The target is hydrogenase maturation factor HypA from Methanonatronarchaeia, a member of a family that helps deliver nickel to hydrogenases. The site spans its N-terminus, a central helix and a partly hydrophobic stretch further along the chain.

Target sequence: MHEFSVAEAIVKKTIEIADKKDAKSVEKIKIQKGNLAHINNEQLVFCLDALKENSKLLENVEIEIETTEVTIKCKCGYEGSIEEKNHLNDIIMALKCPNCGKTDPEIEKGREITIENIEIKK

The starting design is a 65-residue minibinder with two helices: QNLDKYSLLRESMQLYEEMYDEVVEEILEELEGEGEEEKEEAVEEAEQILFYAFRRFYYKYIKRN

Here is the predicted structure of the unmutated complex.
């Protein structure tokens, strides 16, 4: 579980973008988070809130996280979403294709954390 | 100590992450052969305990500096 490492990367990237645009402040960071990114939302928000206090660009930023569904591609031909209850699910057990039961299908979506956009004030 | 607030936060968070990885590994080894639900519950409980312990540490020793 690496919420701080992810939060630090997000903050670094956000500051880089904001500096390139000569932003006075960052008002919002919108994050897309896959449920299999092994990242807890509450913990990620806590880490981002702690980190934002060390940057004047970010001191009043609003954090918004959108969870993306997990999708797979299986050799059996199944292509679609699967149900994930917990960000730790693939640490605890191997994922299975709902159509054929084969373990470790190719994960198409659900592992990534990306910055969807930032809102700045110039 | 001459550590600034950011360095203390960074080191503390890295230690927390290392402790979490070790605790999860130990839980999954101890529960090898148990059902998926039992493993999930144990890991989630440990995650919650560690997070709230670290959050208390942050507010007491890092934020208040």
């Amino acid at each position: 579980m690496h919420e701080f490492s992810v939060a630090e990367a997000i903050v670094k990237k956000t500051i880089e973008i904001a500096d390139k645009k000569d932003a006075k402040s960052v008002e919002k960071i919108k994050i897309q988070k896959g449920n299999l990114a092994h990242i807890n939302n509450e913990q990620l928000v806590f880490c981002l809130d702690a980190l934002k206090e060390n940057s004047k660009l970010l001191e009043n930023v609003e954090i918004e996280i959108e969870t993306t569904e997990v999708t797979i591609k299986c050799k059996c031909g199944y292509e679609g979403s699967i149900e994930e209850k917990n960000h730790l699910n693939d640490i605890i057990m191997a994922l299975k294709c709902p159509n054929c039961g084969k373990t470790d299908p190719e994960i198409e979506k659900g592992r990534e954390i990306t910055i969807e956009n930032i809102e700045i004030k110039k | 100590q001459n550590l600034d607030k950011y360095s203390l936060l960074r080191e503390s968070m890295q230690l927390y992450e290392e402790m979490y990885d070790e605790v999860v590994e130990e839980i999954l080894e101890e529960l090898e052969g148990e059902g998926e639900e039992e493993k999930e519950e144990a890991v989630e409980e440990a995650e919650q305990i560690l997070f709230y312990a670290f959050r208390r540490f942050y507010y007491k020793y890092i934020k208040r500096n």

All structures and binding changes described here are computed, with none measured in the lab. Mutations always refer to the binder, and each variant is built on the running best, initially the starting design.

The first variant combines Y16W, E17A, E47D and Y58W. Binder Y16 and E47 hydrogen-bond to target Q43, E17 to the backbone of target E3 through S5, and Y58 lies against target F46 and A50. This binder is predicted to be a weaker hit than the running best. It cannot be placed reliably, and no single mutation can be blamed.

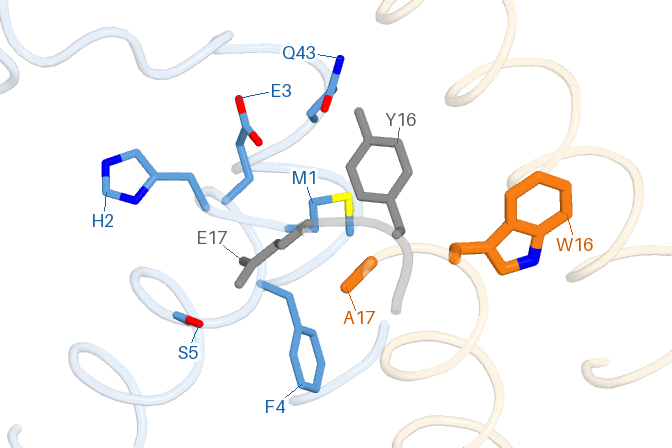
E17A and Y16W near target M1 through S5 and Q43, with old side chains gray, new ones orange and target residues blue. Only one of the repeated predictions is pictured each time, with dashes for its possible hydrogen bonds; some don't hold up in repeat predictions, and the text doesn't count them.

E17K alone reverses the charge of the glutamate that touches target H2 and hydrogen-bonds to target E3, F4 and S5. Its predicted effect is to reduce binding. Binder K17 only grazes target M1, and hydrogen bonds to target N86 and H87 vanish, although one to E42 appears. Lysine probably offers little to replace the glutamate's contacts.

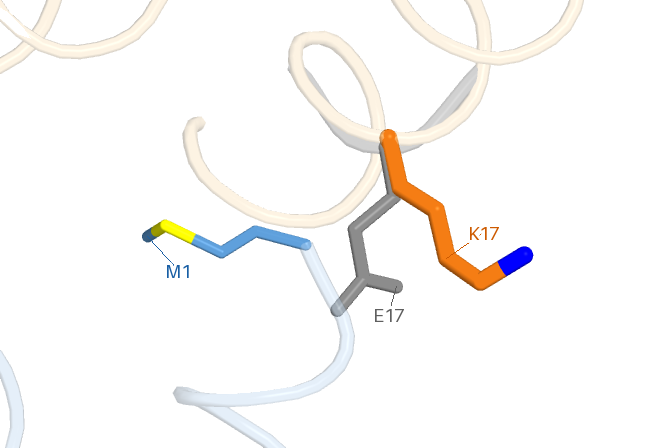
E17K beside target M1, with the old binder laid onto the new pose.

Next, E17K is joined by L9Q, V43L and E47N. Binder L9 touches target F4, A50 and L51, V43 meets target L88, and E47 hydrogen-bonds to target Q43 and H87. The variant is predicted to bind far worse. Its pose is uncertain, but a polar residue at binder position 9 may compound the loss of E17.

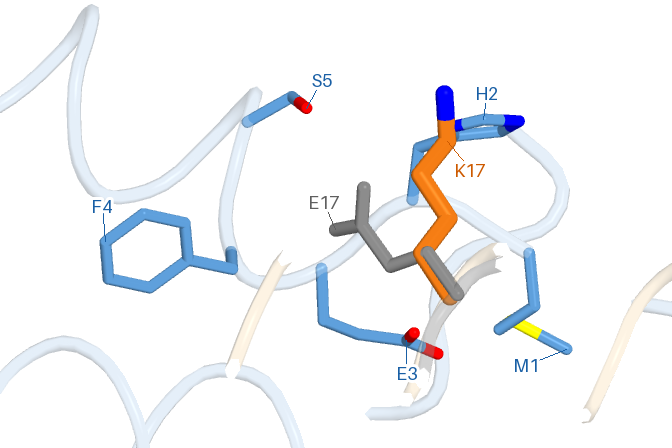
E17K near target M1 through S5, overlaid on the earlier pose.

L9K, E36D, F51V and Y52F alter that same leucine, a contact with target M93, a ring against target E42, Q43 and F46, and a marginal contact with target E42. Once they are made, the modelled interaction is severely undermined. No dependable pose emerges, plausibly because both binder helices give up hydrophobic packing.

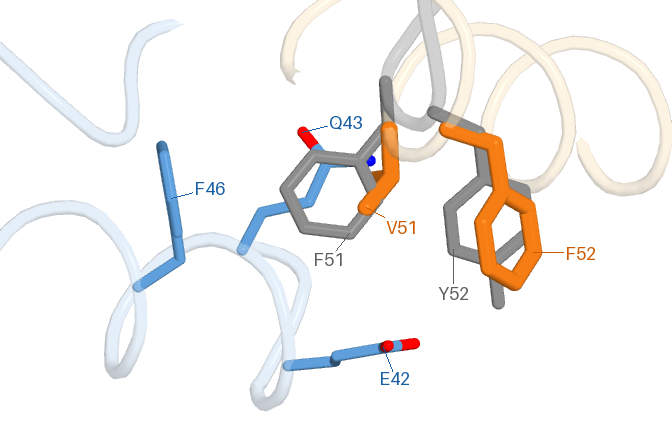
F51V and Y52F near target E42, Q43 and F46, overlaid on the earlier pose.

Another variant pairs Y52F with R10Q, M13N and Y16D. Binder R10 forms a salt bridge with target E8, M13 rests on target F4 and C47, and Y16 hydrogen-bonds to target Q43. This binder is computed to be a much weaker hit. Its contacts are unresolved, though losing both the positive charge and methionine's nonpolar surface could loosen the first helix.

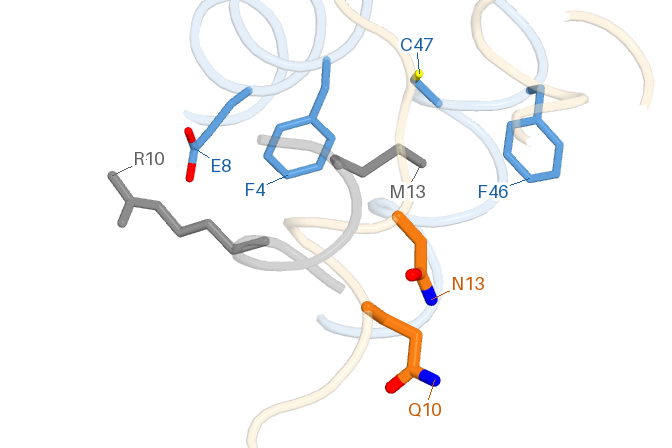
M13N and R10Q near target F4, E8, F46 and C47, overlaid on the earlier pose.

D21V and E47N replace hydrogen-bond partners of target M1, H2, Q43 and H87, while the accompanying F51L and R55L replace residues against target E42 and F46. The predicted effect is a sharp drop in binding. The variant finds no clear placement, perhaps because aliphatic side chains cannot keep the polar bonds of binder D21 and R55.

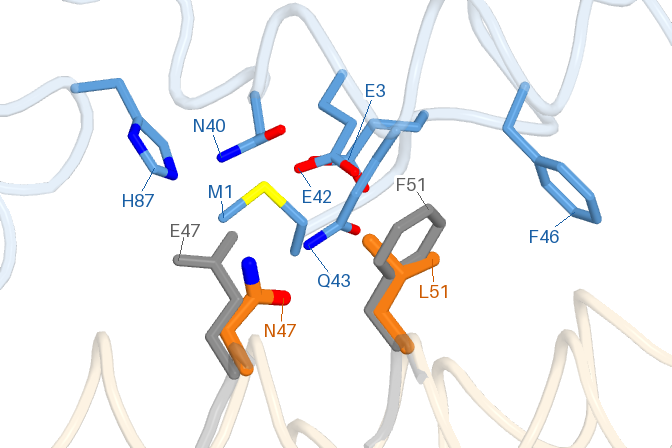
E47N and F51L near target E42, Q43, F46 and H87, overlaid on the earlier pose.

Y58L changes only the tyrosine lying against target F46 and A50. The variant is expected to bind worse. Its position on the target becomes uncertain, suggesting that the smaller leucine, although hydrophobic, fits this surface less well than tyrosine.

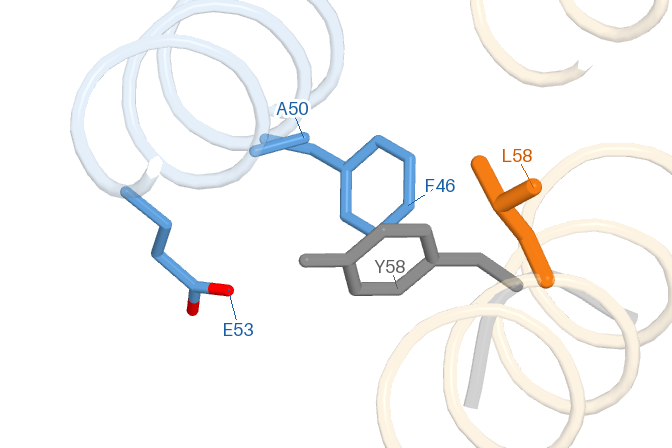
Y58L beside target F46, A50 and E53.

Y58Q changes the same tyrosine, together with E36L, K39R and V43I at residues touching target M93, I92 and L88, respectively. With these in place, the predicted interaction is undermined. Binder Q58 keeps target F46 but loses A50, L36 shifts to target A94, R39 only brushes target I92, and I43 retains target L88. Thinner packing and lost hydrogen bonds to target N86 and Q43 may all contribute.

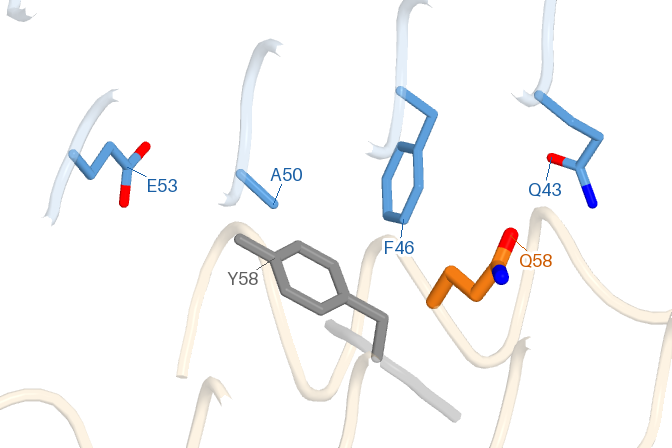
Y58Q beside target Q43, F46, A50 and E53.

Y20P, E44Q, F51S and R55Q replace residues that contact target M1, hydrogen-bond to N86, cover F46 and form a salt bridge with E42, respectively. The resulting binder is a far weaker predicted hit. No trustworthy pose is available, but proline may distort the first helix, and serine offers little surface for packing.

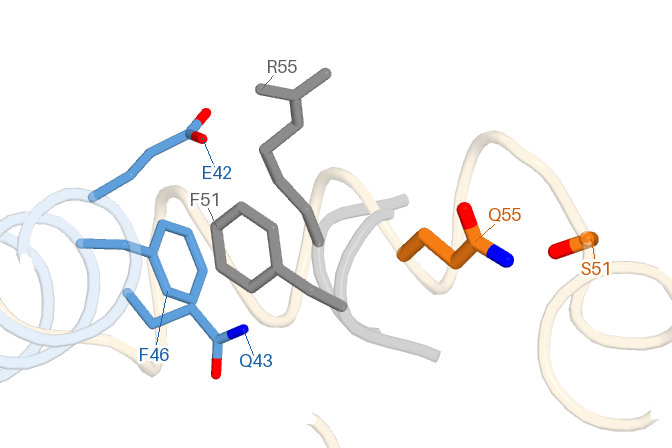
F51S and R55Q near target E42, Q43 and F46, overlaid on the earlier pose.

E40L replaces a glutamate that hydrogen-bonds to target N86 and touches target I92. Its predicted effect is to improve binding greatly. Binder L40 nestles against target L88, I92 and M93, a nonpolar patch that likely suits leucine better than a carboxylate. Binder E47 also loses its close approach to the like-charged target E3, along with its hydrogen bond to target Q43. E40L is carried forward in the new running best.

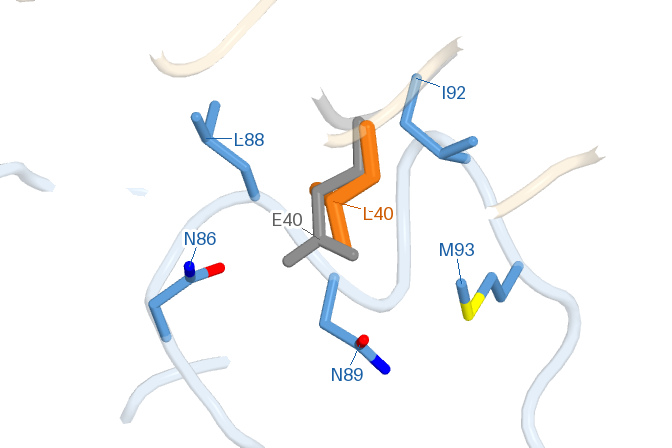
E40L among target N86, L88, N89, I92 and M93.

On this background come Y6F, L9E, M13Q and E36D. Binder Y6 hydrogen-bonds to target E8, L9 and M13 lean on target F4, and E36 touches target M93. The variant is predicted to bind much worse. Binder Q13 and D36 keep those contacts, but F6 and E9 merely skim target N54. The missing hydroxyl and a charge facing a hydrophobic surface are plausible causes.

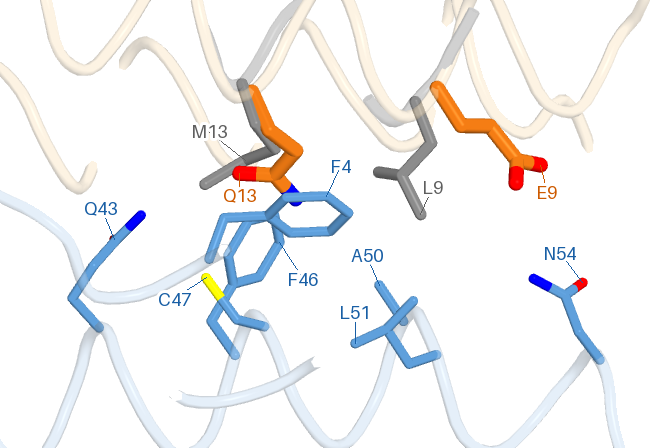
M13Q and L9E near target F4, C47, A50, L51 and N54.

Y20H, L28Y, E37D and E47R change residues touching target M1, I92 and M93, and a hydrogen-bond partner of target N40 and H87. Once they are made, the computed interaction is weakened. Binder H20 stays on target M1 and R47 turns to target M1 and Q43, while Y28 and D37 make no consistent contact. A looser hold around target I92 and M93 may be responsible.

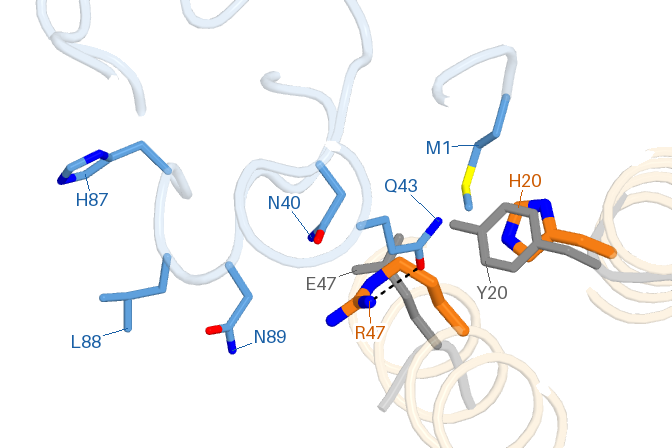
E47R and Y20H near target M1, N40, Q43 and H87.

E36L, E37K, V43L and F51K alter two neighbours of target M93, one of L88, and the ring covering target E42, Q43 and F46. This binder is modelled as a far weaker hit. Binder K51 gains a salt bridge to target E42 but gives up the ring's packing, and binder positions 36, 37 and 40 lose target M93. The new ion pair apparently cannot offset these losses.

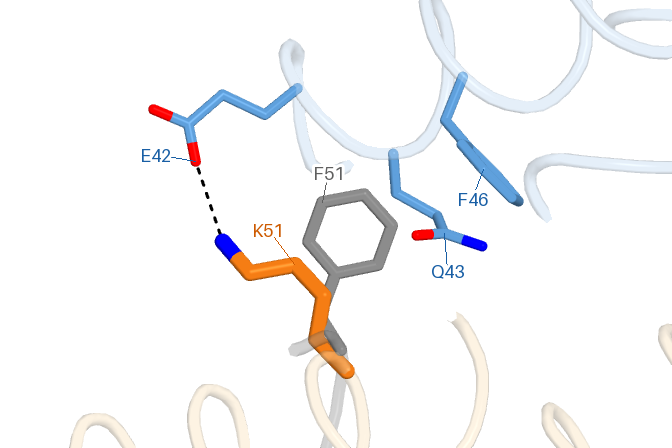
F51K beside target E42, Q43 and F46.

R10F, M13G and E17W replace residues surrounding target F4, while E47M replaces the partner of target N40 and H87. Together they are predicted to reduce binding substantially. With the pose undetermined, contacts cannot explain this, although glycine removes a packing side chain and tends to destabilize helices.

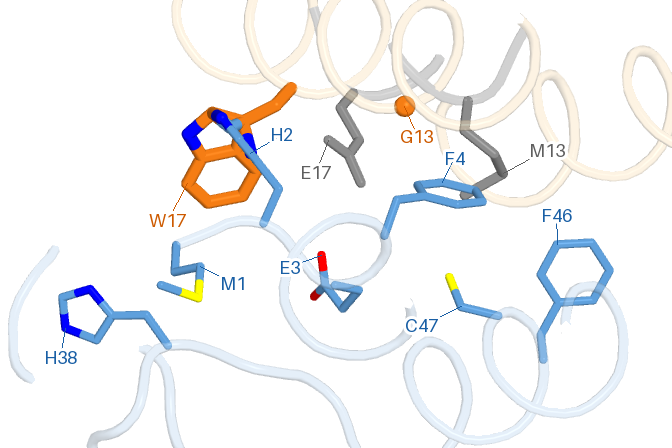
E17W and M13G near target H2, E3, F4, F46 and C47.

R10K, E17F, Y20R and E36D are made together. Binder R10 pairs with target E8, E17 hydrogen-bonds to the target F4 backbone but sits near the like-charged target E3, Y20 touches target M1, and E36 meets target M93. The variant is predicted to bind better and becomes the running best. Binder F17 spreads across target H2, E3, F4, Q43 and C47, and R20 forms a salt bridge with target E3 and a hydrogen bond to Q43. Binder K10 preserves the bridge to target E8, while D36 touches target I92 and M93. Broader packing and better charge pairing probably help, although no mutation is isolated.

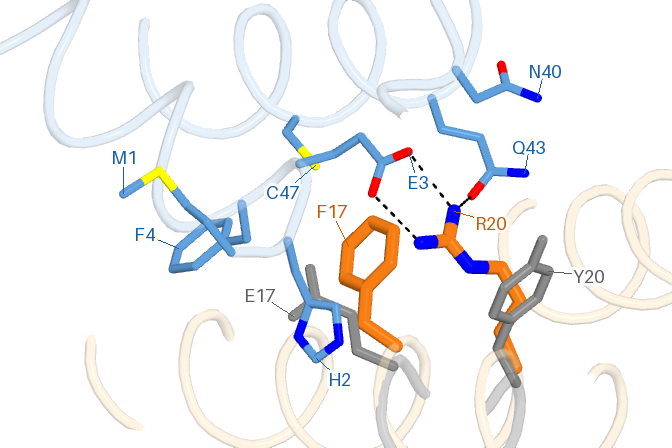
E17F and Y20R among target H2, E3, F4, Q43 and C47.

L9Q, M13K, F51Y and F54G replace nonpolar residues that collectively cover target F4, F46, C47 and A50. Once they are made, the predicted interaction is greatly undermined. The binder has no reliable placement, consistent with disruption of the hydrophobic centre of the interface.

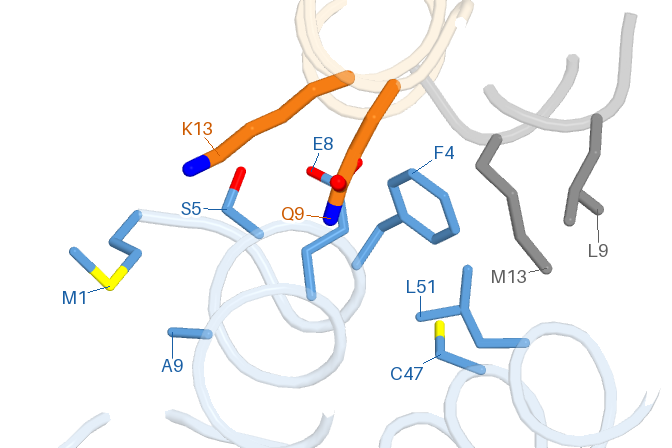
L9Q and M13K near target F4, E8, C47 and L51, overlaid on the earlier pose.

The best design overall carries R10K, E17F, Y20R, E36D and E40L, and is predicted to bind far better than the start, with a confidently modelled interface: QNLDKYSLLKESMQLYFEMRDEVVEEILEELEGEGDEEKLEAVEEAEQILFYAFRRFYYKYIKRN

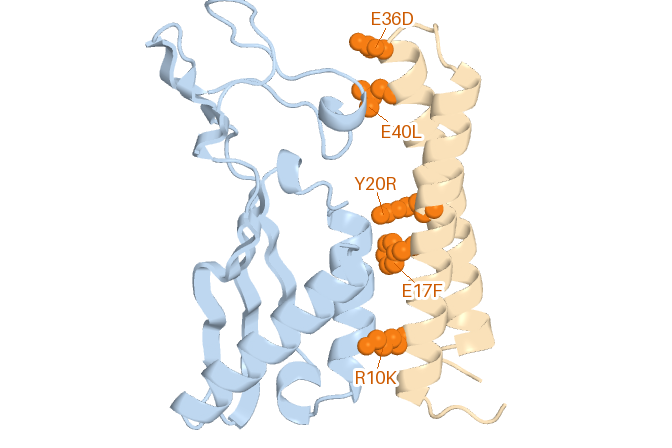
The final complex, with the target pale blue, the binder pale orange and side chains that differ from the start as orange spheres.

The predictions favor a binder that covers two hydrophobic areas. Target L88 and I92 suit a nonpolar side chain at binder position 40, where leucine gives the only gain traced to a single mutation. The surface around target F4, F46, C47 and A50 suits aliphatic binder residues L9 and M13 and aromatic F17, F51, F54 and Y58. Around these areas, the favored design matches charges, with binder K10, R20, R55 and K63 facing target E8, E3, E42 and E53, respectively. It also keeps hydrogen bonds from binder Y6, Y16 and E47.

The predictions disfavor lysine at binder position 17 and leucine at 58, each tested alone. They also argue against polar or charged residues at 9 and 13, replacing F51 or E47, and putting glycine or proline within the helices, although that evidence comes only from combined mutations.